Mutations in a nanobody designed against an Alicycliphilus denitrificans protein

The target was a cytoplasmic protein from Alicycliphilus denitrificans.

Target sequence: MEIAGCTAQRLRLLLEREMPFGKHRGTVIADLPANYLHWFAREGFPRGEIGQLLALMYEIDHNGLRELLAPLRA

Starting nanobody, numbered sequentially along the chain: QVQLQESGGGLVQPGGSLRLSCAASGSLLKNKTHGWYRQDPGKGRELVALIFAGGFLFYAGSVKGRFTISRDNAKNTVYLEMSSLKPEDTAVYYCNARRRSSPSPILQFWGQGTQVTVSS

Predicted starting complex, target first:
């Protein structure tokens, strides 16, 4: 499913937004451990924006595509 | 042995449209993500579009709104619909498939490329 073209703006949010709850509260989404993202993928992502960001970050990490984030870290 | 074969490239005037196809042959890949990349001579490959195994889509900013990636699982084929083509879109276009292999390395598969030329 396309999410508004999954643009640089959406990718930039992965570098700016922090996990708002749970074991890793306060950790930037892009810095979450791979096994934590995998747990959500197995058990279900939360509803709303945070769930969409977690799902996107999971797909990026799972497919070895973290390089998509590199131009945005400047 | 998975092979990817691009087709549909050619010469087109600015503003024109092309549809690229990427047919996969051989064994199907599990959990694969497909992409289109393009390359000018002497430069690195630039990511153009991705379709993730989970359905997320990605487009480079330079092609957003003009290109559409899609997948037909029955035909084991991925497409790139290109419209409003510009001379800057001139490149060899490569199809890519990737998946995580246990334990660890991301496996990548590439086609041989198809030339797209947009004359100014």
């Amino acid at each position: 499913m396309e999410i508004a073209g999954c643009t640089a703006q959406r990718l930039r949010l992965l570098l700016e937004r922090e996990m708002p709850f749970g074991k890793h509260r306060g950790t930037v989404i892009a810095d979450l451990p791979a096994n934590y993202l995998h747990w959500f993928a197995r058990e279900g992502f939360p509803r709303g924006e945070i769930g969409q960001l977690l799902a996107l970050m999971y797909e990026i990490d799972h497919n070895g595509l973290r390089e998509l984030l590199a131009p945005l870290r400047a | 042995q998975v092979q990817l074969q691009e087709s549909g490239g050619g010469l087109v005037q600015p503003g024109g449209s092309l549809r690229l196809s990427c047919a996969a042959s051989g064994s199907l890949l599990k959990n694969k993500t497909h992409g289109w990349y393009r390359q000018d001579p002497g430069k690195g490959r630039e990511l153009v579009a991705l379709i993730f195994a989970g359905g997320f889509l990605f487009y480079a900013g330079s092609v957003k709104g003009r290109f559409t990636i899609s997948r037909d699982n029955a035909k084991n084929t991925v497409y790139l619909e290109m419209s409003s083509l510009k001379p800057e879109d001139t490149a060899v276009y490569y199809c890519n498939a990737r998946r995580r292999s246990s334990p660890s390395p991301i496996l990548q598969f590439w086609g041989q490329g198809t030339q797209v030329t947009v004359s100014s």

None of these binders was made or assayed, and all structures and binding effects are computed predictions.

The first step, F52W, enlarged a binder CDR2 residue that lay against target residues E59, I60 and L65. Predicted binding was reduced after the mutation, and the starting design remained the parent. The variant could not be placed reliably on the target, so its contacts were unknown. The indole may have been too large for a site that accommodated a phenyl ring.

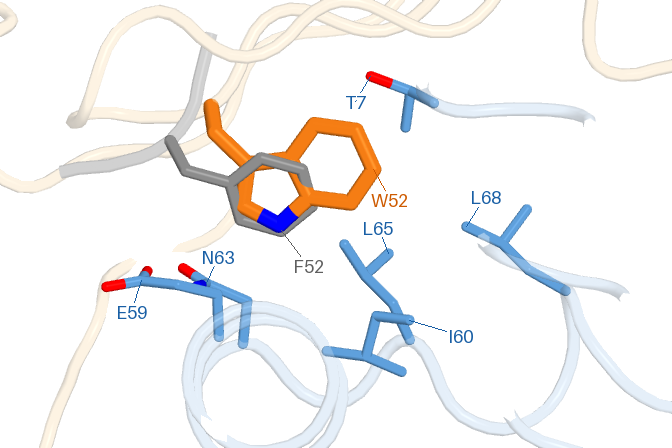
F52W is shown near target E59, I60 and L65, with the old side chain in gray, the new one in orange and target residues in blue. In every panel, a dashed line is a polar contact in that particular model; the text goes by what most predictions agree on, which may be fewer bonds.

The second step, T33V, altered a CDR1 threonine that touched target N63 and formed a hydrogen bond with it. With valine in place, the binder was predicted to bind better, and the variant became the parent. V33 kept the contact without the hydrogen bond. Elsewhere, binder L50 reached target L68 and the backbone of binder A53 bonded to target E59, while binder F56 and L57 lost contact with target E59 and E2, respectively. Because valine resembles threonine in shape but lacks its hydroxyl, the fit probably mattered more than the polar group.

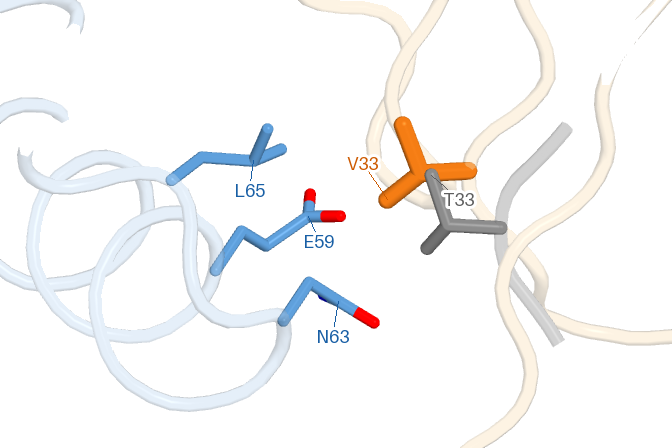
T33V is shown with target E59, N63 and L65.

Next, F58Y added a hydroxyl to a CDR2 ring that rested on target L11 and L68. In terms of predicted binding, the variant was on par with the parent, and it was not retained. The tyrosine touched the same two leucines, suggesting that the ring supplied the interaction and the hydroxyl added little.

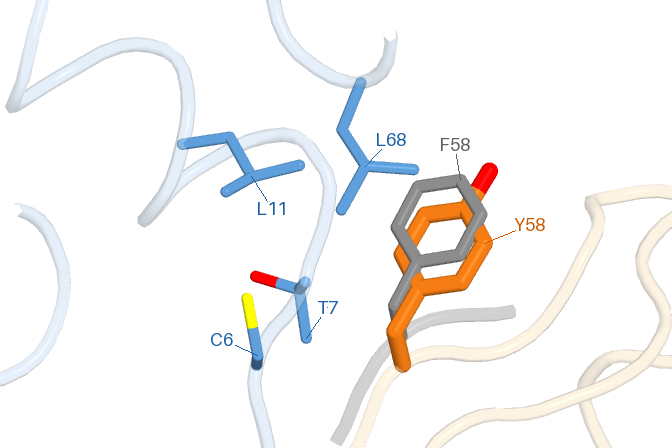
F58Y is shown with target T7, L11 and L68.

The fourth step, G54M, replaced a CDR2 glycine whose backbone formed a hydrogen bond with target E59. The mutation was predicted to enhance affinity and was carried forward with T33V. M54 preserved that bond and laid its side chain against target F45, A55, Y58 and E59. The flexible, nonpolar methionine probably helped by covering a largely hydrophobic surface that glycine could not reach.

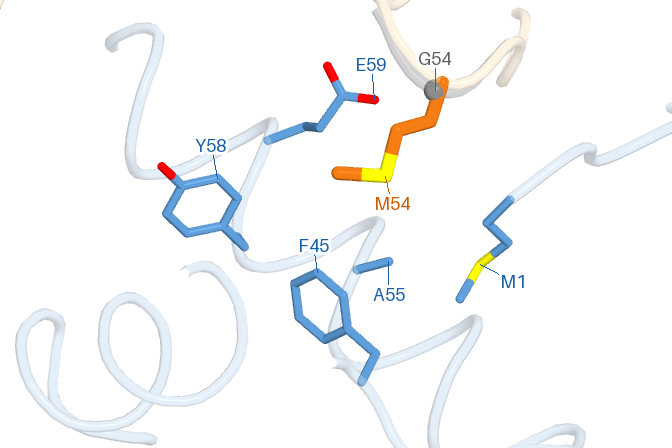
G54M is shown with target F45, A55, Y58 and E59.

F56L then substituted leucine for a CDR2 phenylalanine that contacted target A55 and L56. The computed result was a large impairment, and the parent was kept. The leucine touched only target L56, the binder shifted, and binder M54 lost both its contact with target F45 and its backbone bond to target E59. The broad aromatic ring may have been positioning the neighbouring part of the loop against the target helix.

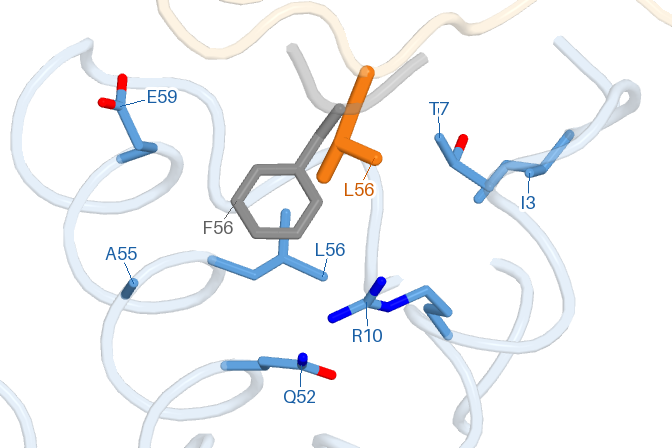
F56L is shown with target A55, L56 and E59.

The sixth step, G55M+F56V, changed two adjacent CDR2 residues. Binder G55 had no persistent target contact, whereas F56 lay on target A55 and L56. Modelled binding fell sharply after the double mutation, and neither change was kept. No dependable arrangement of the complex emerged. Loss of the ring or of glycine's backbone freedom could have been responsible, but this step did not separate them.

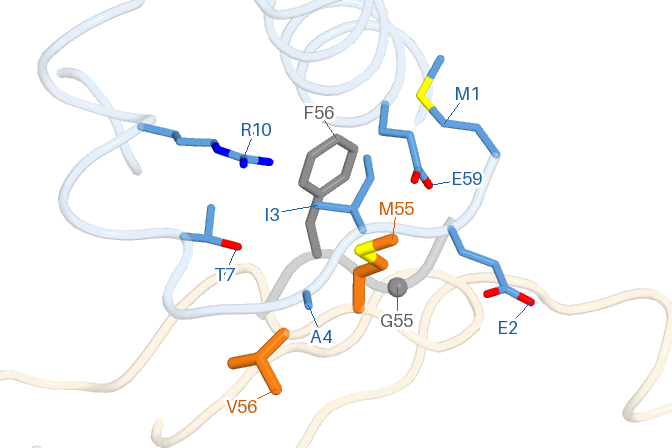
G55M+F56V is overlaid on the parent's pose, near target I3, T7, R10 and E59.

F52P+I106L combined a mutation in CDR2, where F52 touched target E59, I60 and L65, with one in CDR3, where I106 touched target N63. With both in place, the binder was expected to bind far worse, and the pair was dropped. Its position on the target was uncertain. Proline removes the aromatic ring and constrains the backbone, which made it the likelier cause on chemical grounds, although the pair alone could not establish this.

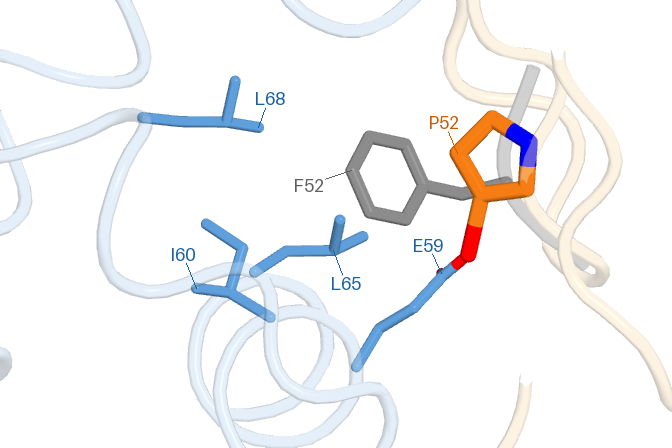
F52P is shown with target E59, I60, L65 and L68.

The eighth step, F56K+F58Y, altered the binder ring resting on target A55 and L56 and the one resting on target L11 and L68. In predicted binding, the variant was far inferior to the parent and was discarded. It yielded no reliable bound model. Since F58Y alone had been neutral in an earlier parent, the likelier cause was F56K, which put a charged side chain where a ring had met nonpolar residues.

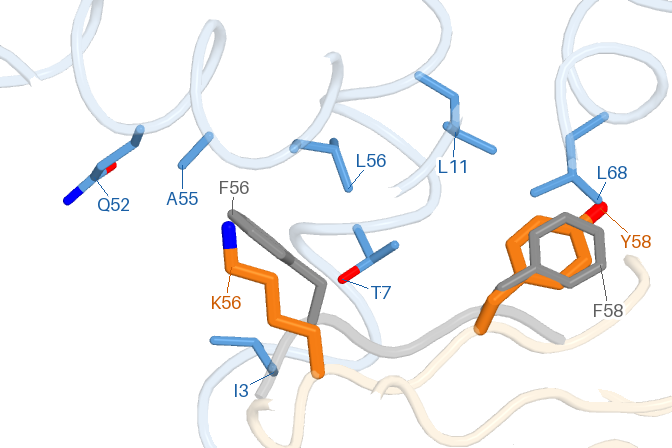
F56K+F58Y is shown with target L11, A55, L56 and L68.

I106L was then made alone, at the CDR3 position touching target N63. The mutation was predicted to preserve affinity and was not adopted. Leucine kept the same contact, so the branching of this side chain appeared unimportant. The result also pointed to F52P as the damaging member of the earlier pair.

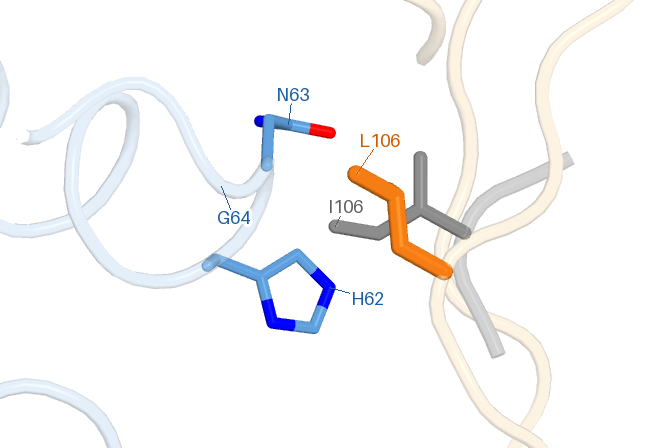
I106L is shown with target H62, N63 and G64.

The tenth step, M54S, shortened the binder side chain that covered target F45, A55, Y58 and E59. The prediction was an impairment, and methionine stayed. Serine retained the backbone bond to target E59 and added a side-chain hydrogen bond to it, but gave up all of methionine's packing. Together with the glycine comparison, this suggested that nonpolar coverage was worth more here than an additional polar interaction.

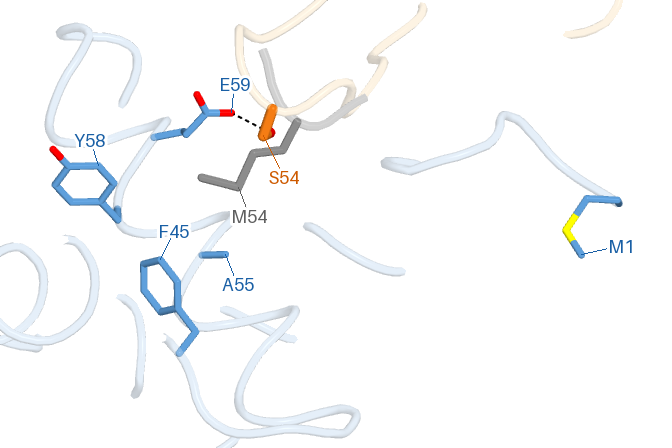
M54S is shown with target F45, A55, Y58 and E59.

F52W was next applied to the parent carrying T33V+G54M, in which binder F52 still contacted target E59, I60 and L65. Predicted binding was greatly reduced, and the parent was unchanged. Tryptophan touched target E59, L65 and L68 but no longer I60. The backbones of binder A53 and M54 lost their bonds to target E59, and M54 left target F45. Binder V33 and F56 gained contacts with target L65 and E59, respectively, and binder R100 gained a hydrogen bond to target H62, evidently without compensating. The larger ring probably displaced CDR2 from its seat on the helix.

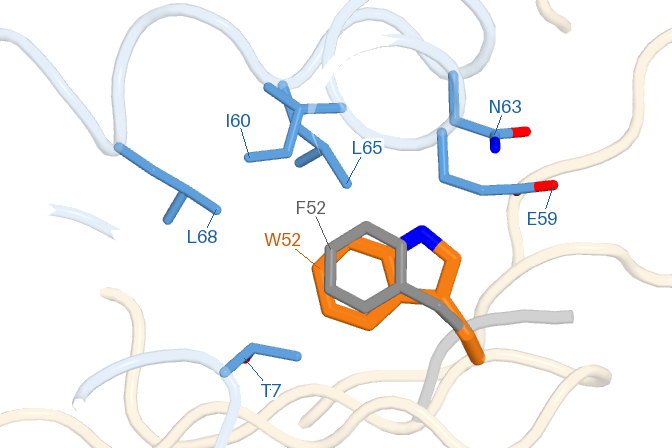
F52W is shown with target E59, I60, L65 and L68.

The twelfth step introduced F56V alone, replacing the binder ring on target A55 and L56. With valine there, the binder was predicted to bind far worse, and phenylalanine was retained. Valine reached only target L56. Binder M54 gave up packing against target F45 and E59 and met target L56, while binder V33 gained target E59 and L65. As with leucine, a smaller aliphatic group seemed unable to hold the loop in place, and this mutation could by itself have accounted for the G55M+F56V result.

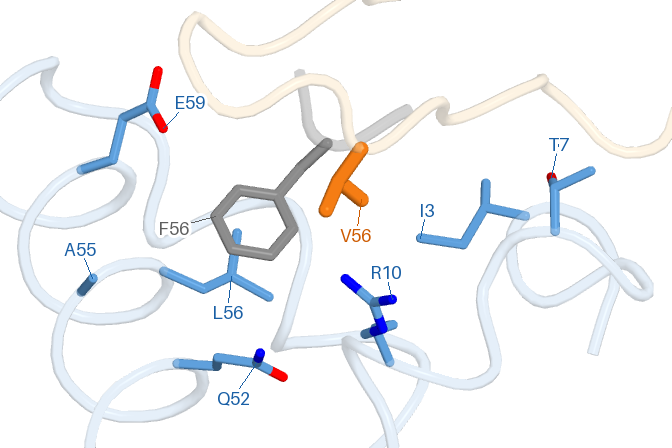
F56V is shown with target A55, L56 and E59.

L50F then placed an aromatic ring at a CDR2 position that contacted target L65 and L68. In terms of modelled binding, the variant was inferior to the parent and was set aside. Phenylalanine kept target L65 but lost L68, although binder R100 gained a hydrogen bond to target H62. The rigid ring presumably fitted the two target leucines less well than the smaller, branched side chain had.

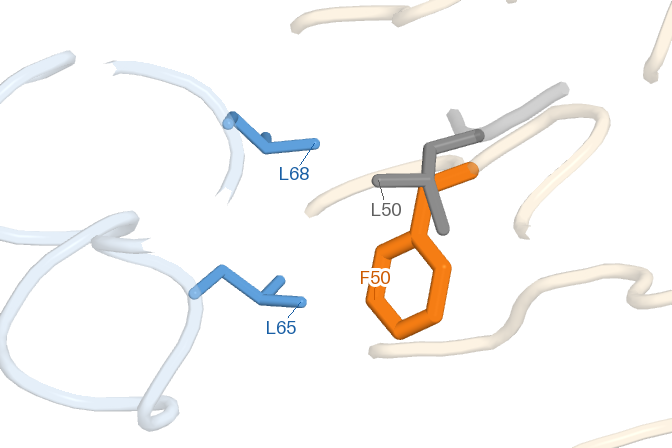
L50F is shown with target L65 and L68.

The fourteenth step was L28I+A53V. Binder L28, in CDR1, made no lasting contact with the target, while A53, in CDR2, bonded to target E59 through its backbone. The pair was predicted to enhance affinity, and both mutations entered the parent. I28 still had no steady contact and V53 kept the same bond, so the contacts did not explain the gain. The β-branched residues may have steadied their loops, but neither mutation was examined alone.

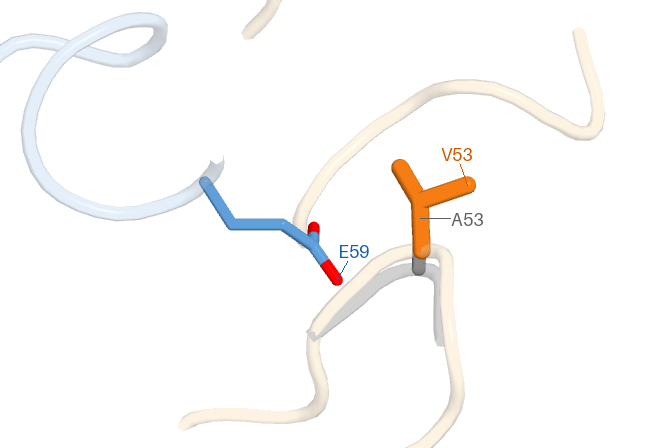
A53V is shown with target E59.

F58Y was repeated in this new parent, where the binder ring still lay on target L11 and L68. The computed result was essentially a tie, and phenylalanine was kept. Tyrosine again preserved both contacts, supporting the inference that either ring suited this nonpolar patch.

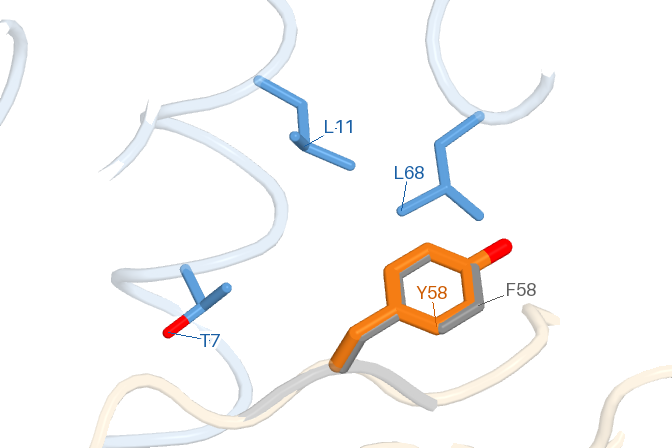
F58Y is shown with target T7, L11 and L68.

The sixteenth step, S104G, removed the side chain of a CDR3 serine that had no stable target contact. Predicted binding was about the same afterwards, and the mutation was not carried forward. Glycine made no steady contact either, and any added flexibility apparently mattered little at this position.

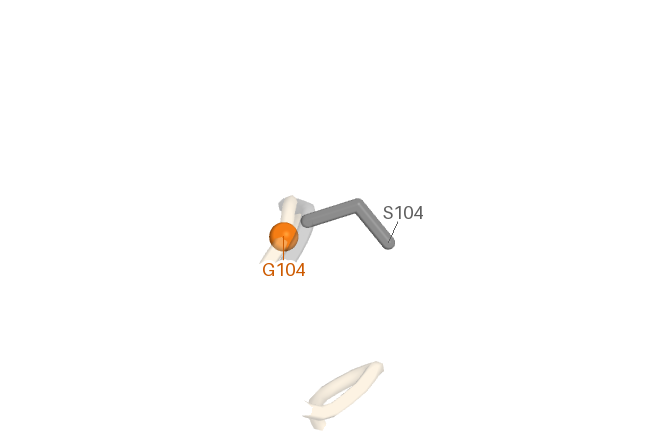
S104G is shown with no target residue near enough to be drawn.

The best design overall was the parent established in the fourteenth step, L28I+T33V+A53V+G54M. It was predicted to bind far better than the starting nanobody, and its interface was modelled with moderate confidence.

Final sequence: QVQLQESGGGLVQPGGSLRLSCAASGSILKNKVHGWYRQDPGKGRELVALIFVMGFLFYAGSVKGRFTISRDNAKNTVYLEMSSLKPEDTAVYYCNARRRSSPSPILQFWGQGTQVTVSS

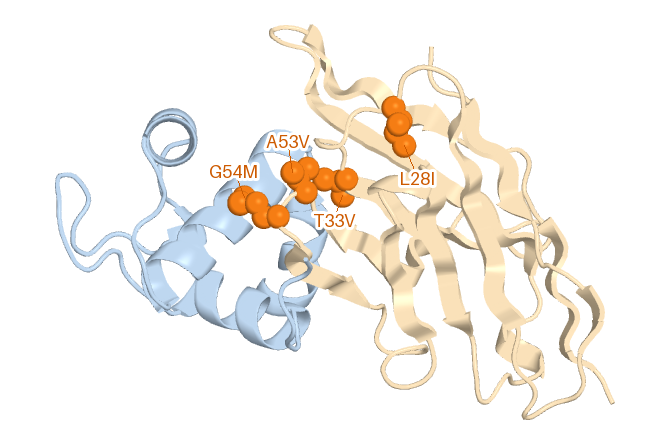
The whole final complex is shown with the target in pale blue, the binder in pale orange and the side chains that differ from the start as orange spheres.

Taken together, the predictions favored a binder with a hydrophobic CDR2 fitted closely to the target's helices. Phenylalanine was preferred at binder position 52, against target E59, I60 and L65, and at position 56, against target A55 and L56. Leucine suited position 50, on target L65 and L68, while either phenylalanine or tyrosine served at position 58, on target L11 and L68. Position 54 favored a long nonpolar side chain, methionine, reaching target F45 and A55, with the backbone at positions 53 and 54 bonded to target E59. The backbone of binder L57 also bonded to target T7 in the final model.

Beside target N63, the predictions favored valine over threonine at binder position 33 and accepted isoleucine or leucine at position 106. Binder R98 and R100 bonded to the target backbone at N63 and H62, respectively, but were never varied, and I28 and V53 were supported only as a pair. The changes to avoid, by these predictions, were extra bulk at binder positions 50 and 52, a small residue at 54, a smaller aliphatic residue at 56, and probably proline at 52 or lysine at 56.